# Mutating a minibinder against a Penicillium EthD domain

Let us begin with a tyrosine. It sits on a helix of our target, an EthD domain-containing protein from Penicillium, and meets two arginines and an alanine of a 71-residue minibinder. Every structure and binding change we discuss is a computational prediction, and none is an experimental observation.

Here is the target: MPEAKKLVRVTVVLYRNPALTEDEFHRYWSEVHGPLVRGWLARHGIVKYTQNHTPSKLRQIMSQMNWQNDAVNFDDADGTGEVWMESLESFGAATKDPYYIEKVVPDEKYLLDVSRIRMSIGYEEHHVEEGMVRES

And here is the starting binder: DEDEEMLEGLSPEERERVLKYWEKNETPELRERRYAAYREIREKYGDLSDVKKMTDEEFKEKYGEDLHVLF

In silico complex, binder last:
């Protein structure tokens, strides 16, 4: 079978602006920031955009389980934003659109502790998808 | 006025949701913080019509930071 073209995945680890409560952060991110950025992302060739919300309540569920490995560390990020694209040229083009600096950057400054943003770049291999074992 | 600028580029449905969000959830203090964040960025960068034409090095030279620092 021809191998599907692998997408580039950019993951951005987010910490809320300490001026916001958790509820304020998660609602705003979902209901204001999401709408603000998704059209801009789509017109620059972003194939998929997701928000992974990780409030303290959910983080505590995992940390309170009885793990055999006491050295397991749980991240305290408030969430991760992820975008998929065919090449990093899409990412570069998006950030050169004046919309990014005029609308996205200031909204990030309001929403986030920008000094703690972390990014990674990678690709996915799908070994199980929709409950089906896949040969990558 | 500042709200109108933030809403540029949103669909009519998105605009309605954001306006309802601000009405229901935004205190005056949070609104002032949002306005301040937008004002600060506008004052720092000014006219951005040439950004598409800049290399990353040219951007850093003009604005004192890398273009891809914030996302």
């Amino acid at each position: 079978m021809p191998e599907a073209k692998k997408l580039v995945r950019v993951t951005v680890v987010l910490y809320r602006n300490p001026a916001l409560t958790e509820d304020e952060f998660h609602r705003y991110w979902s209901e204001v920031h999401g709408p603000l950025v998704r059209g801009w992302l789509a017109r620059h060739g972003i194939v998929k955009y997701t928000q992974n919300h990780t409030p303290s309540k959910l983080r505590q569920i995992m940390s309170q389980m009885n793990w055999q490995n006491d050295a397991v560390n749980f991240d305290d990020a408030d969430g991760t934003g992820e975008v998929w694209m065919e090449s990093l040229e899409s990412f570069g083009a998006a950030t050169k659109d004046p919309y990014y600096i005029e609308k996205v950057v200031p909204d990030e400054k309001y929403l986030l502790d920008v000094s703690r943003i972390r990014m990674s770049i990678g690709y996915e291999e799908h070994h199980v998808e929709e409950g089906m074992v896949r040969e990558s | 006025d500042e709200d109108e600028e933030m809403l540029e580029g949103l669909s009519p449905e998105e605009r309605e949701r954001v306006l309802k969000y601000w009405e229901k959830n935004e205190t005056p203090e949070l609104r002032e913080r949002r306005y301040a964040a937008y004002r600060e960025i506008r004052e720092k960068y000014g006219d951005l019509s040439d950004v598409k034409k800049m290399t990353d090095e040219e951007f850093k030279e003009k604005y004192g930071e890398d273009l891809h620092v914030l996302f």

That tyrosine is the target's Tyr110, and the binder's third helix runs past it. Mutations are always in the binder. Each design is compared with the template, our best design so far, which is initially the starting binder.

Design 1. We make Leu10→Ala and Glu14→Gln. The loop leucine rests on the target's Leu36, while the glutamate, in the second helix, touches the target's Pro35 and forms a salt bridge with its Arg38. The pair is predicted to bind worse. Alanine makes no lasting contact and glutamine only grazes its partners, so lost packing, lost charge or both may be responsible.

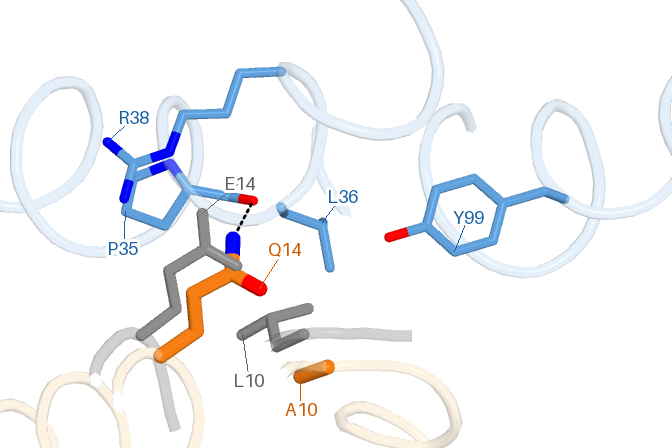
Leu10→Ala and Glu14→Gln near the target's Pro35, Leu36 and Arg38, with old side chains gray, new ones orange and target residues blue. The close-ups each come from a single predicted structure, whose polar contacts are dashed; a bond that most other predictions lack is treated as absent in the text.

Design 2. Asp56→Gln changes a fourth-helix residue paired with the target's Lys96, and Leu70→Met changes a tail residue whose backbone hydrogen-bonds to the target's Tyr100. Together they are predicted to be tolerated, leaving the template as it is. The salt bridge goes, but methionine lies against the target's Glu108, Leu112 and Ile117. The effects may be small, or may cancel.

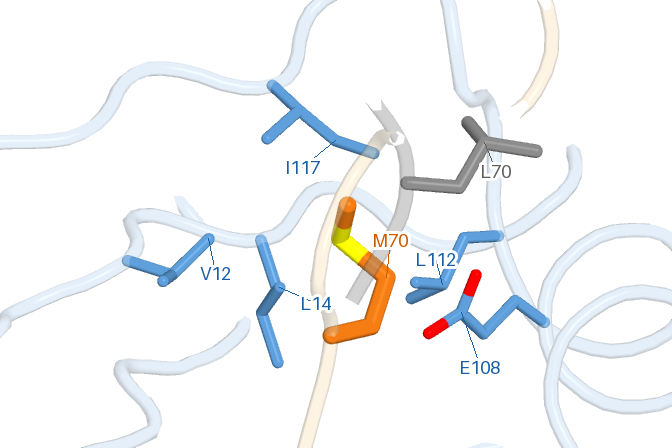
Leu70→Met near the target's Glu108, Leu112 and Ile117, with the old binder laid onto the new pose.

Design 3. Now take Arg34→Leu, in the third helix, where the arginine lies against the target's Tyr28 and Tyr110. The predicted loss is large. No reliable binding arrangement emerges, so we have no new contacts to read. Plausibly, arginine's long chain and flat, charged tip suit these rings in a way a short, branched hydrocarbon cannot.

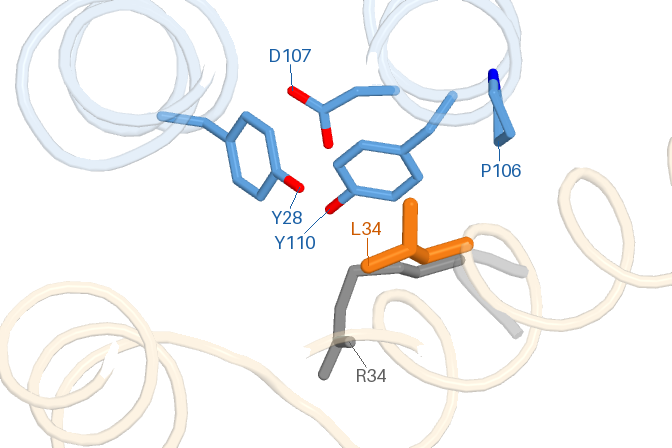
Arg34→Leu beside the target's Tyr28 and Tyr110.

Design 4. Met6→Asp alters a first-helix residue that only brushes the target's Tyr28, Leu36, Lys103 and Asp107. The calculation sees essentially no change. Aspartate gains a salt bridge to the target's Lys103, but at the rim, competition from water probably makes that worth little.

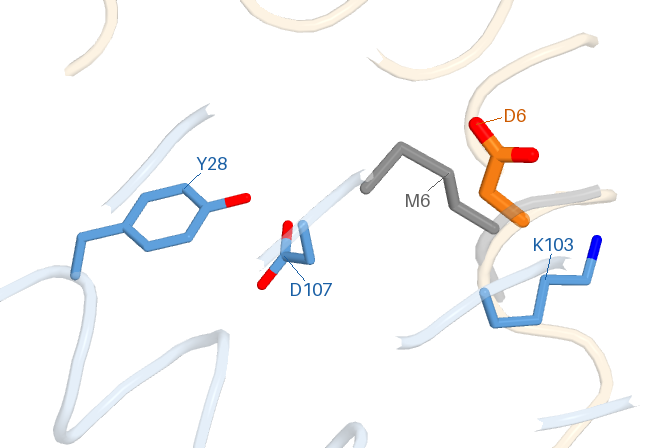
Met6→Asp near the target's Tyr28, Lys103 and Asp107.

Design 5. We combine Glu8→Lys, at a loop position skimming the target's Tyr99 and Lys103, with Arg34→Glu, at the contact with its Tyr28 and Tyr110. This is strongly disfavored by the calculation. Again the binder finds no dependable placement. Design 3 makes the missing arginine our main suspect, though the new lysine may contribute.

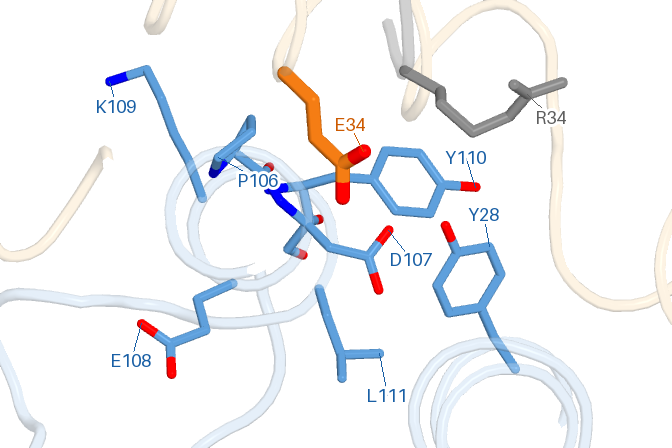
Arg34→Glu near the target's Tyr28, Asp107 and Tyr110, with the variant laid onto the earlier pose.

Design 6. Ile41→Phe enlarges a third-helix side chain nestled against the target's Ile101, Val105 and Pro106. It is predicted to bind far worse. The ring touches the same three residues, yet the binder's Glu40 loses its salt bridge and its Tyr45 leaves the target's Ile101. I would infer that the extra bulk disturbs how the helix sits.

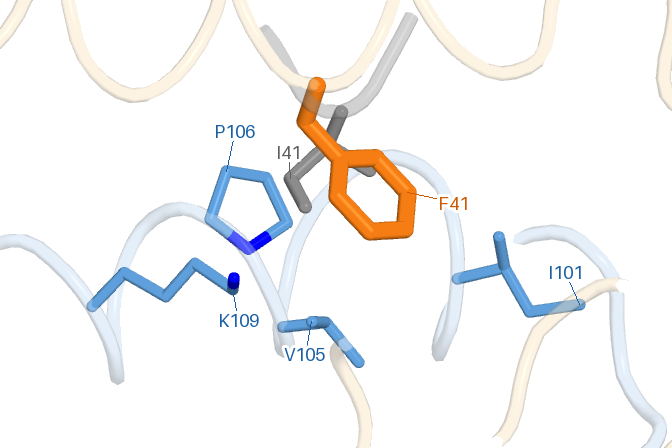
Ile41→Phe against the target's Ile101, Val105 and Pro106.

Design 7. Consider Phe59→Leu in the fourth helix and Leu67→Glu in the tail. The phenylalanine touches the target's Ile101, and the leucine its Thr95 and Lys96. Predicted binding stays about level. The new leucine meets the target's Lys96 and the glutamate finds no regular partner, suggesting that neither original contact is essential.

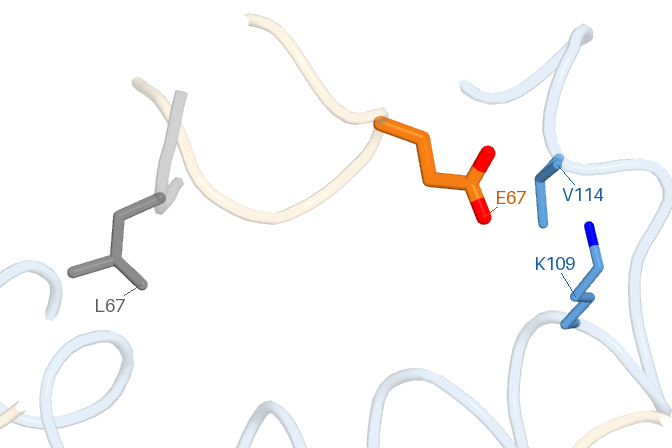
Leu67→Glu with the target's Lys109 and Val114, the old binder laid onto the new pose.

Design 8. Leu10→Gln, on its own, replaces the loop residue resting on the target's Leu36. The mutation is predicted to be tolerated. Glutamine hydrogen-bonds to the target's Tyr99, perhaps making up for lost packing as alanine could not. We therefore still cannot say which mutation matters in design 1.

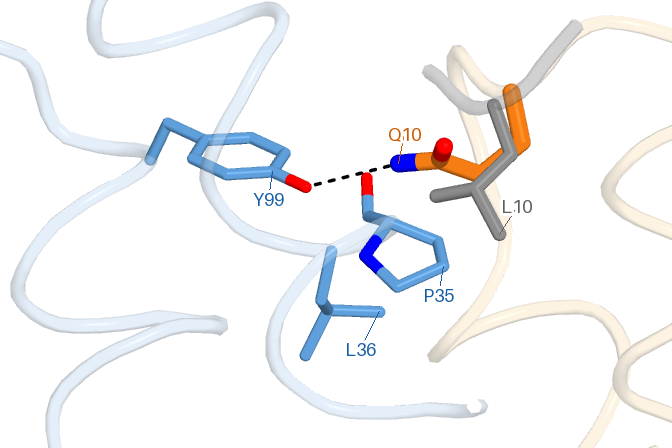
Leu10→Gln near the target's Leu36 and Tyr99.

Design 9. Leu48→Val shortens a residue in the loop after the third helix, where leucine contacts the target's Ile101 and Glu102. We get a predicted gain, and this becomes the template. Valine keeps both partners and adds the target's Pro98, while the binder's Lys52 forms a backbone-to-backbone hydrogen bond with the target's Lys96. The smaller side chain seems to let the loop settle closer.

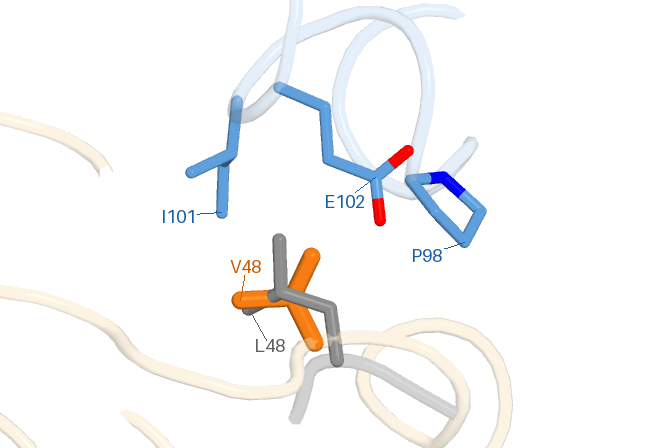
Leu48→Val among the target's Pro98, Ile101 and Glu102.

Design 10. With Val48 in place, we make Ile41→Trp and His68→Gln. The isoleucine contacts the target's Ile101, Val105, Pro106 and now Lys109, while the tail histidine has no consistent partner. The pair is predicted to be very damaging. Tryptophan keeps those contacts and adds a hydrogen bond, and glutamine hardly engages, but the binder's Lys52 and Met54 lose their backbone bonds to the target's Lys96. Crowding at position 41 would fit both this and design 6.

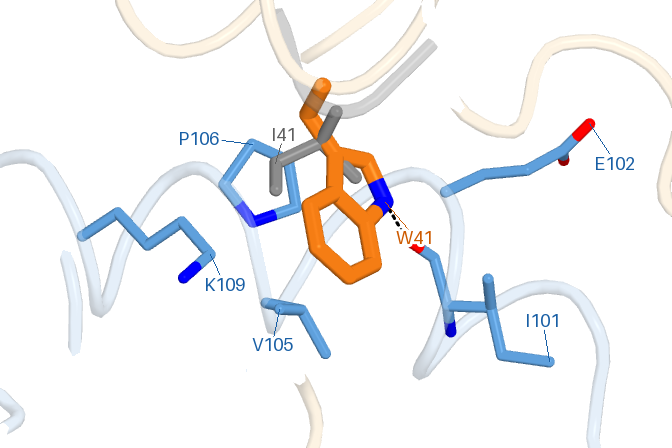
Ile41→Trp against the target's Ile101, Val105, Pro106 and Lys109.

Design 11. Tyr38→Phe and Tyr45→Lys both lie in the third helix. The first tyrosine touches the target's Lys103, Pro106 and Asp107, hydrogen-bonding to the Lys103 backbone and to Asp107; the second leans on the target's Ile101. The combination is predicted to diminish binding. Both replacements keep the packing partners, but phenylalanine has no hydroxyl for those hydrogen bonds. That may be the cost, although lysine could share the blame.

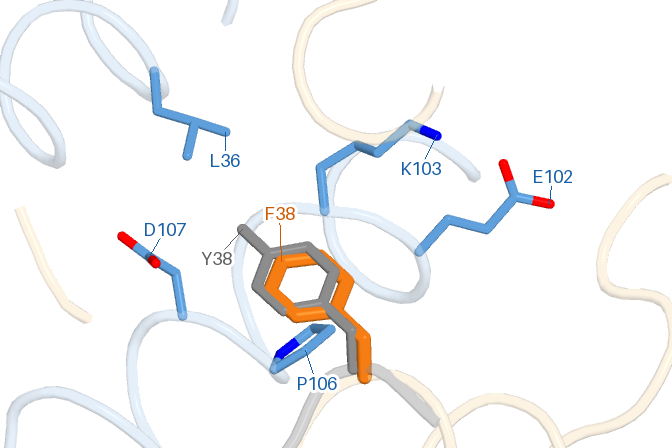
Tyr38→Phe beside the target's Lys103, Pro106 and Asp107.

Design 12. Trp22→Met changes a second-helix residue in light contact with the target's Tyr28 and Val32, and Ala37→Val a third-helix residue set against its Lys109 and Tyr110. The calculation gives a large predicted loss. No trustworthy complex results. Valine may be too bulky for that close approach, or the tryptophan may support the binder's own fold.

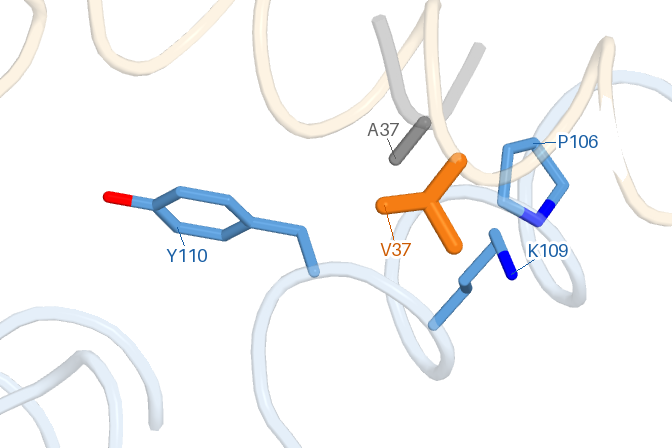
Ala37→Val near the target's Lys109 and Tyr110, with the variant laid onto the earlier pose.

Design 13. Next come Tyr45→Glu, at the contact with the target's Ile101, and Leu70→Asp, where leucine touches the target's Ile117 and bonds through its backbone to Tyr100. This design is predicted to bind much worse. Glutamate still reaches the target's Ile101, but the binder's Val48 no longer does, and aspartate holds no stable contact. Either new charge could be poorly suited to its partly nonpolar surroundings.

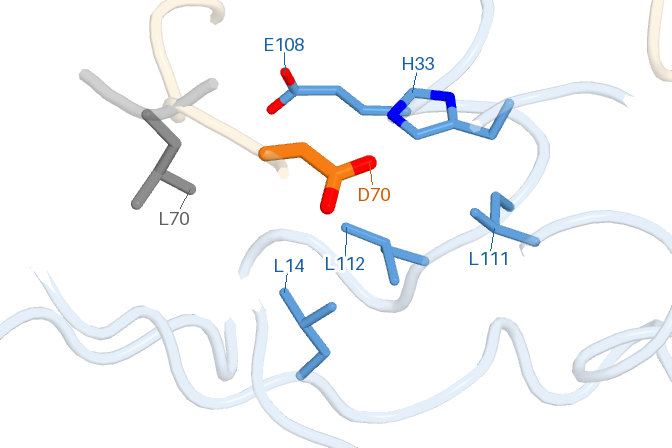
Leu70→Asp near the target's Leu14, Glu108 and Leu112, with the old binder laid onto the new pose.

Design 14. Early in the third helix, we make Leu30→Asn and Arg33→Val. The leucine lies on the target's Glu24, and the arginine on its Ala19 and Tyr110. The pair is heavily disfavored by the calculation. With no convincing placement, contacts cannot tell us why, though both replacements are poorer helix formers and might unsettle this segment.

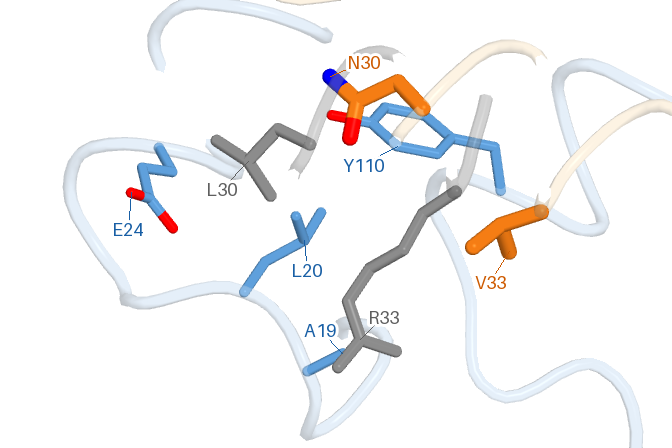
Leu30→Asn and Arg33→Val near the target's Ala19, Glu24 and Tyr110, with the variant laid onto the earlier pose.

Design 15. Here we pair Tyr21→Phe with Leu70→Ala. The second-helix tyrosine contacts the target's Arg27, Tyr28, Glu31 and Val32, hydrogen-bonding to the Tyr28 backbone; the leucine contacts the target's Tyr100 and Ile117. The pair is predicted to boost binding, so both mutations join the template. Phenylalanine gives up the hydrogen bond but keeps all four neighbors. Alanine's backbone bonds to the target's Glu108, and the binder's Val69 and Phe71 gain contacts with the target's Tyr100 and Trp29, respectively. The tail may fit better, but we cannot divide the credit.

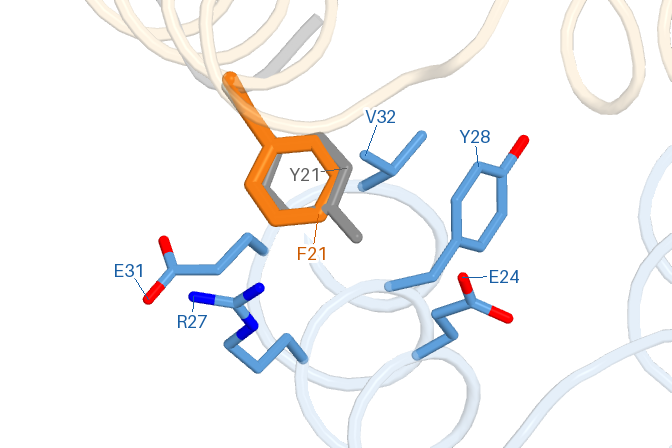
Tyr21→Phe against the target's Arg27, Tyr28, Glu31 and Val32.

Design 16. Ala70→Glu replaces that alanine, which touches the target's Glu108 and bonds to it through the backbone. It is predicted to bind worse. Glutamate keeps neither interaction. Repulsion from the target's Glu108 is a reasonable inference, and would fit the aspartate of design 13 too.

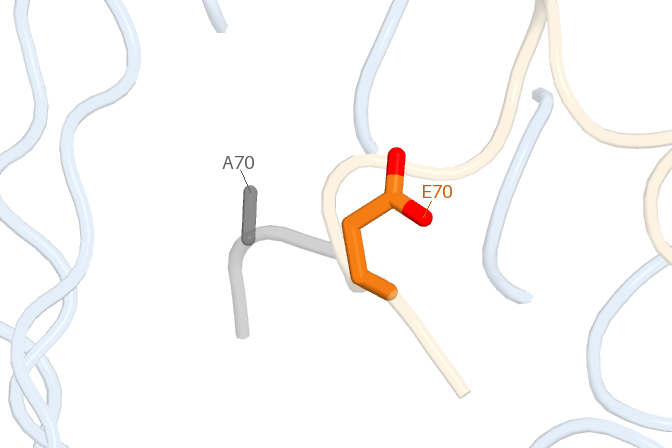
Ala70→Glu, with the old binder laid onto the new pose and no target residue close enough to draw.

Design 17. Arg17→Tyr removes a second-helix positive charge near the target's Arg38. Tyr38→Arg replaces the binder's ring that contacts the target's Lys103, Pro106 and Asp107. The net prediction is little change, and we keep the template. The new tyrosine packs against and hydrogen-bonds to the target's Glu31, while the new arginine loses the old hydrogen bonds and approaches the like-charged Lys103. A gain may be offsetting a loss.

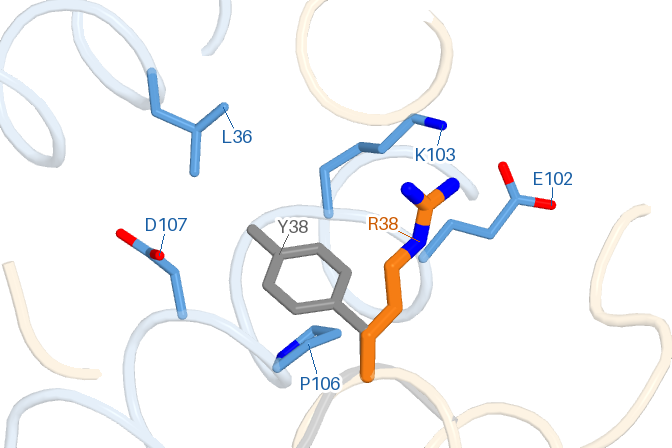
Tyr38→Arg near the target's Lys103, Pro106 and Asp107.

Design 18. Arg33→Ala trims the side chain lying on the target's Ala19 and Tyr110. It is predicted to be tolerated, without improving on the template. Alanine still touches the tyrosine, so this arginine looks dispensable. The predicted loss in design 14 then more likely reflects Asn30, valine's particular shape, or both.

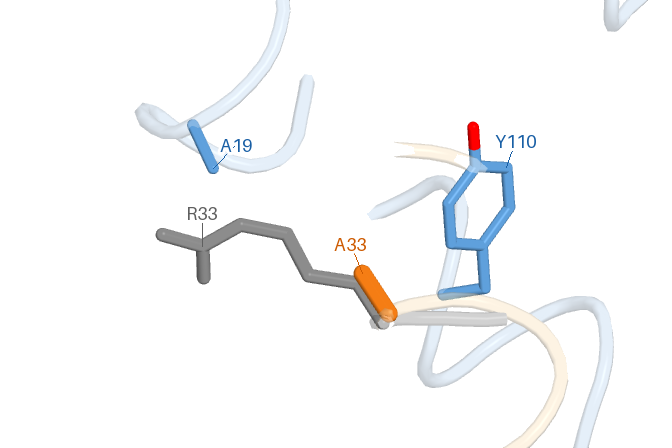
Arg33→Ala beside the target's Ala19 and Tyr110.

Design 19. Leu67→Met changes a tail residue that now rests on the target's Tyr100, Ile101 and Val105. The calculation neither favors nor disfavors it, and the template stands. Methionine retains only the tyrosine contact, which, with design 7, suggests a forgiving position.

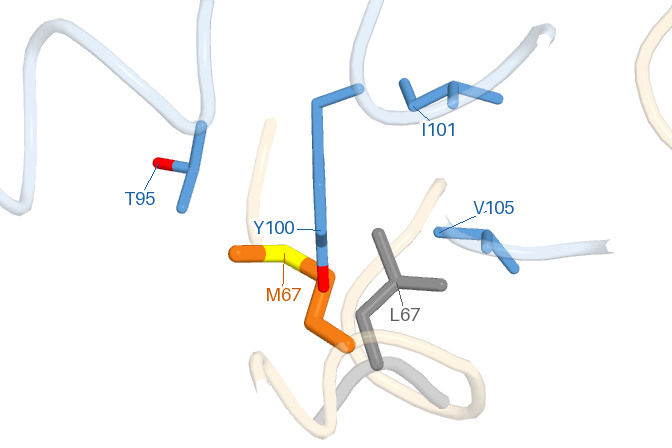
Leu67→Met near the target's Tyr100, Ile101 and Val105.

Our best is therefore design 15, carrying Tyr21→Phe, Leu48→Val and Leu70→Ala. It is predicted to bind far better than the start, with a confidently modelled interface.

Here is its sequence: DEDEEMLEGLSPEERERVLKFWEKNETPELRERRYAAYREIREKYGDVSDVKKMTDEEFKEKYGEDLHVAF

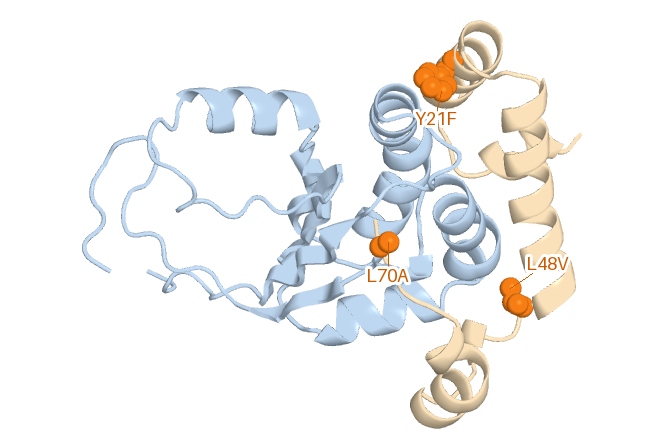
The final complex, with the target pale blue, the binder pale orange and side chains that differ from the start as orange spheres.

So what does this target want? The predictions favor a closely fitted third helix, with Arg34 against the target's Tyr28 and Tyr110, and a moderately sized isoleucine at 41 against its Val105 and Pro106. They also favor a compact valine at 48 beside the target's Pro98 and Ile101. On evidence from paired mutations only, they lean toward keeping the binder's Leu30, a small Ala37 and the tyrosines at 38 and 45, and toward combining phenylalanine at 21 with alanine at 70. The binder's Phe71 reaches the target's Val12, Val83 and Phe91, but its importance is untested.

The calculation disfavors replacing the binder's Arg34, putting large aromatic rings at 41, and placing acidic side chains at 70, while positions 6, 33 and 67 appear more permissive. Overall, the predictions reward side chains that fit the available space more consistently than they reward an extra salt bridge or hydrogen bond.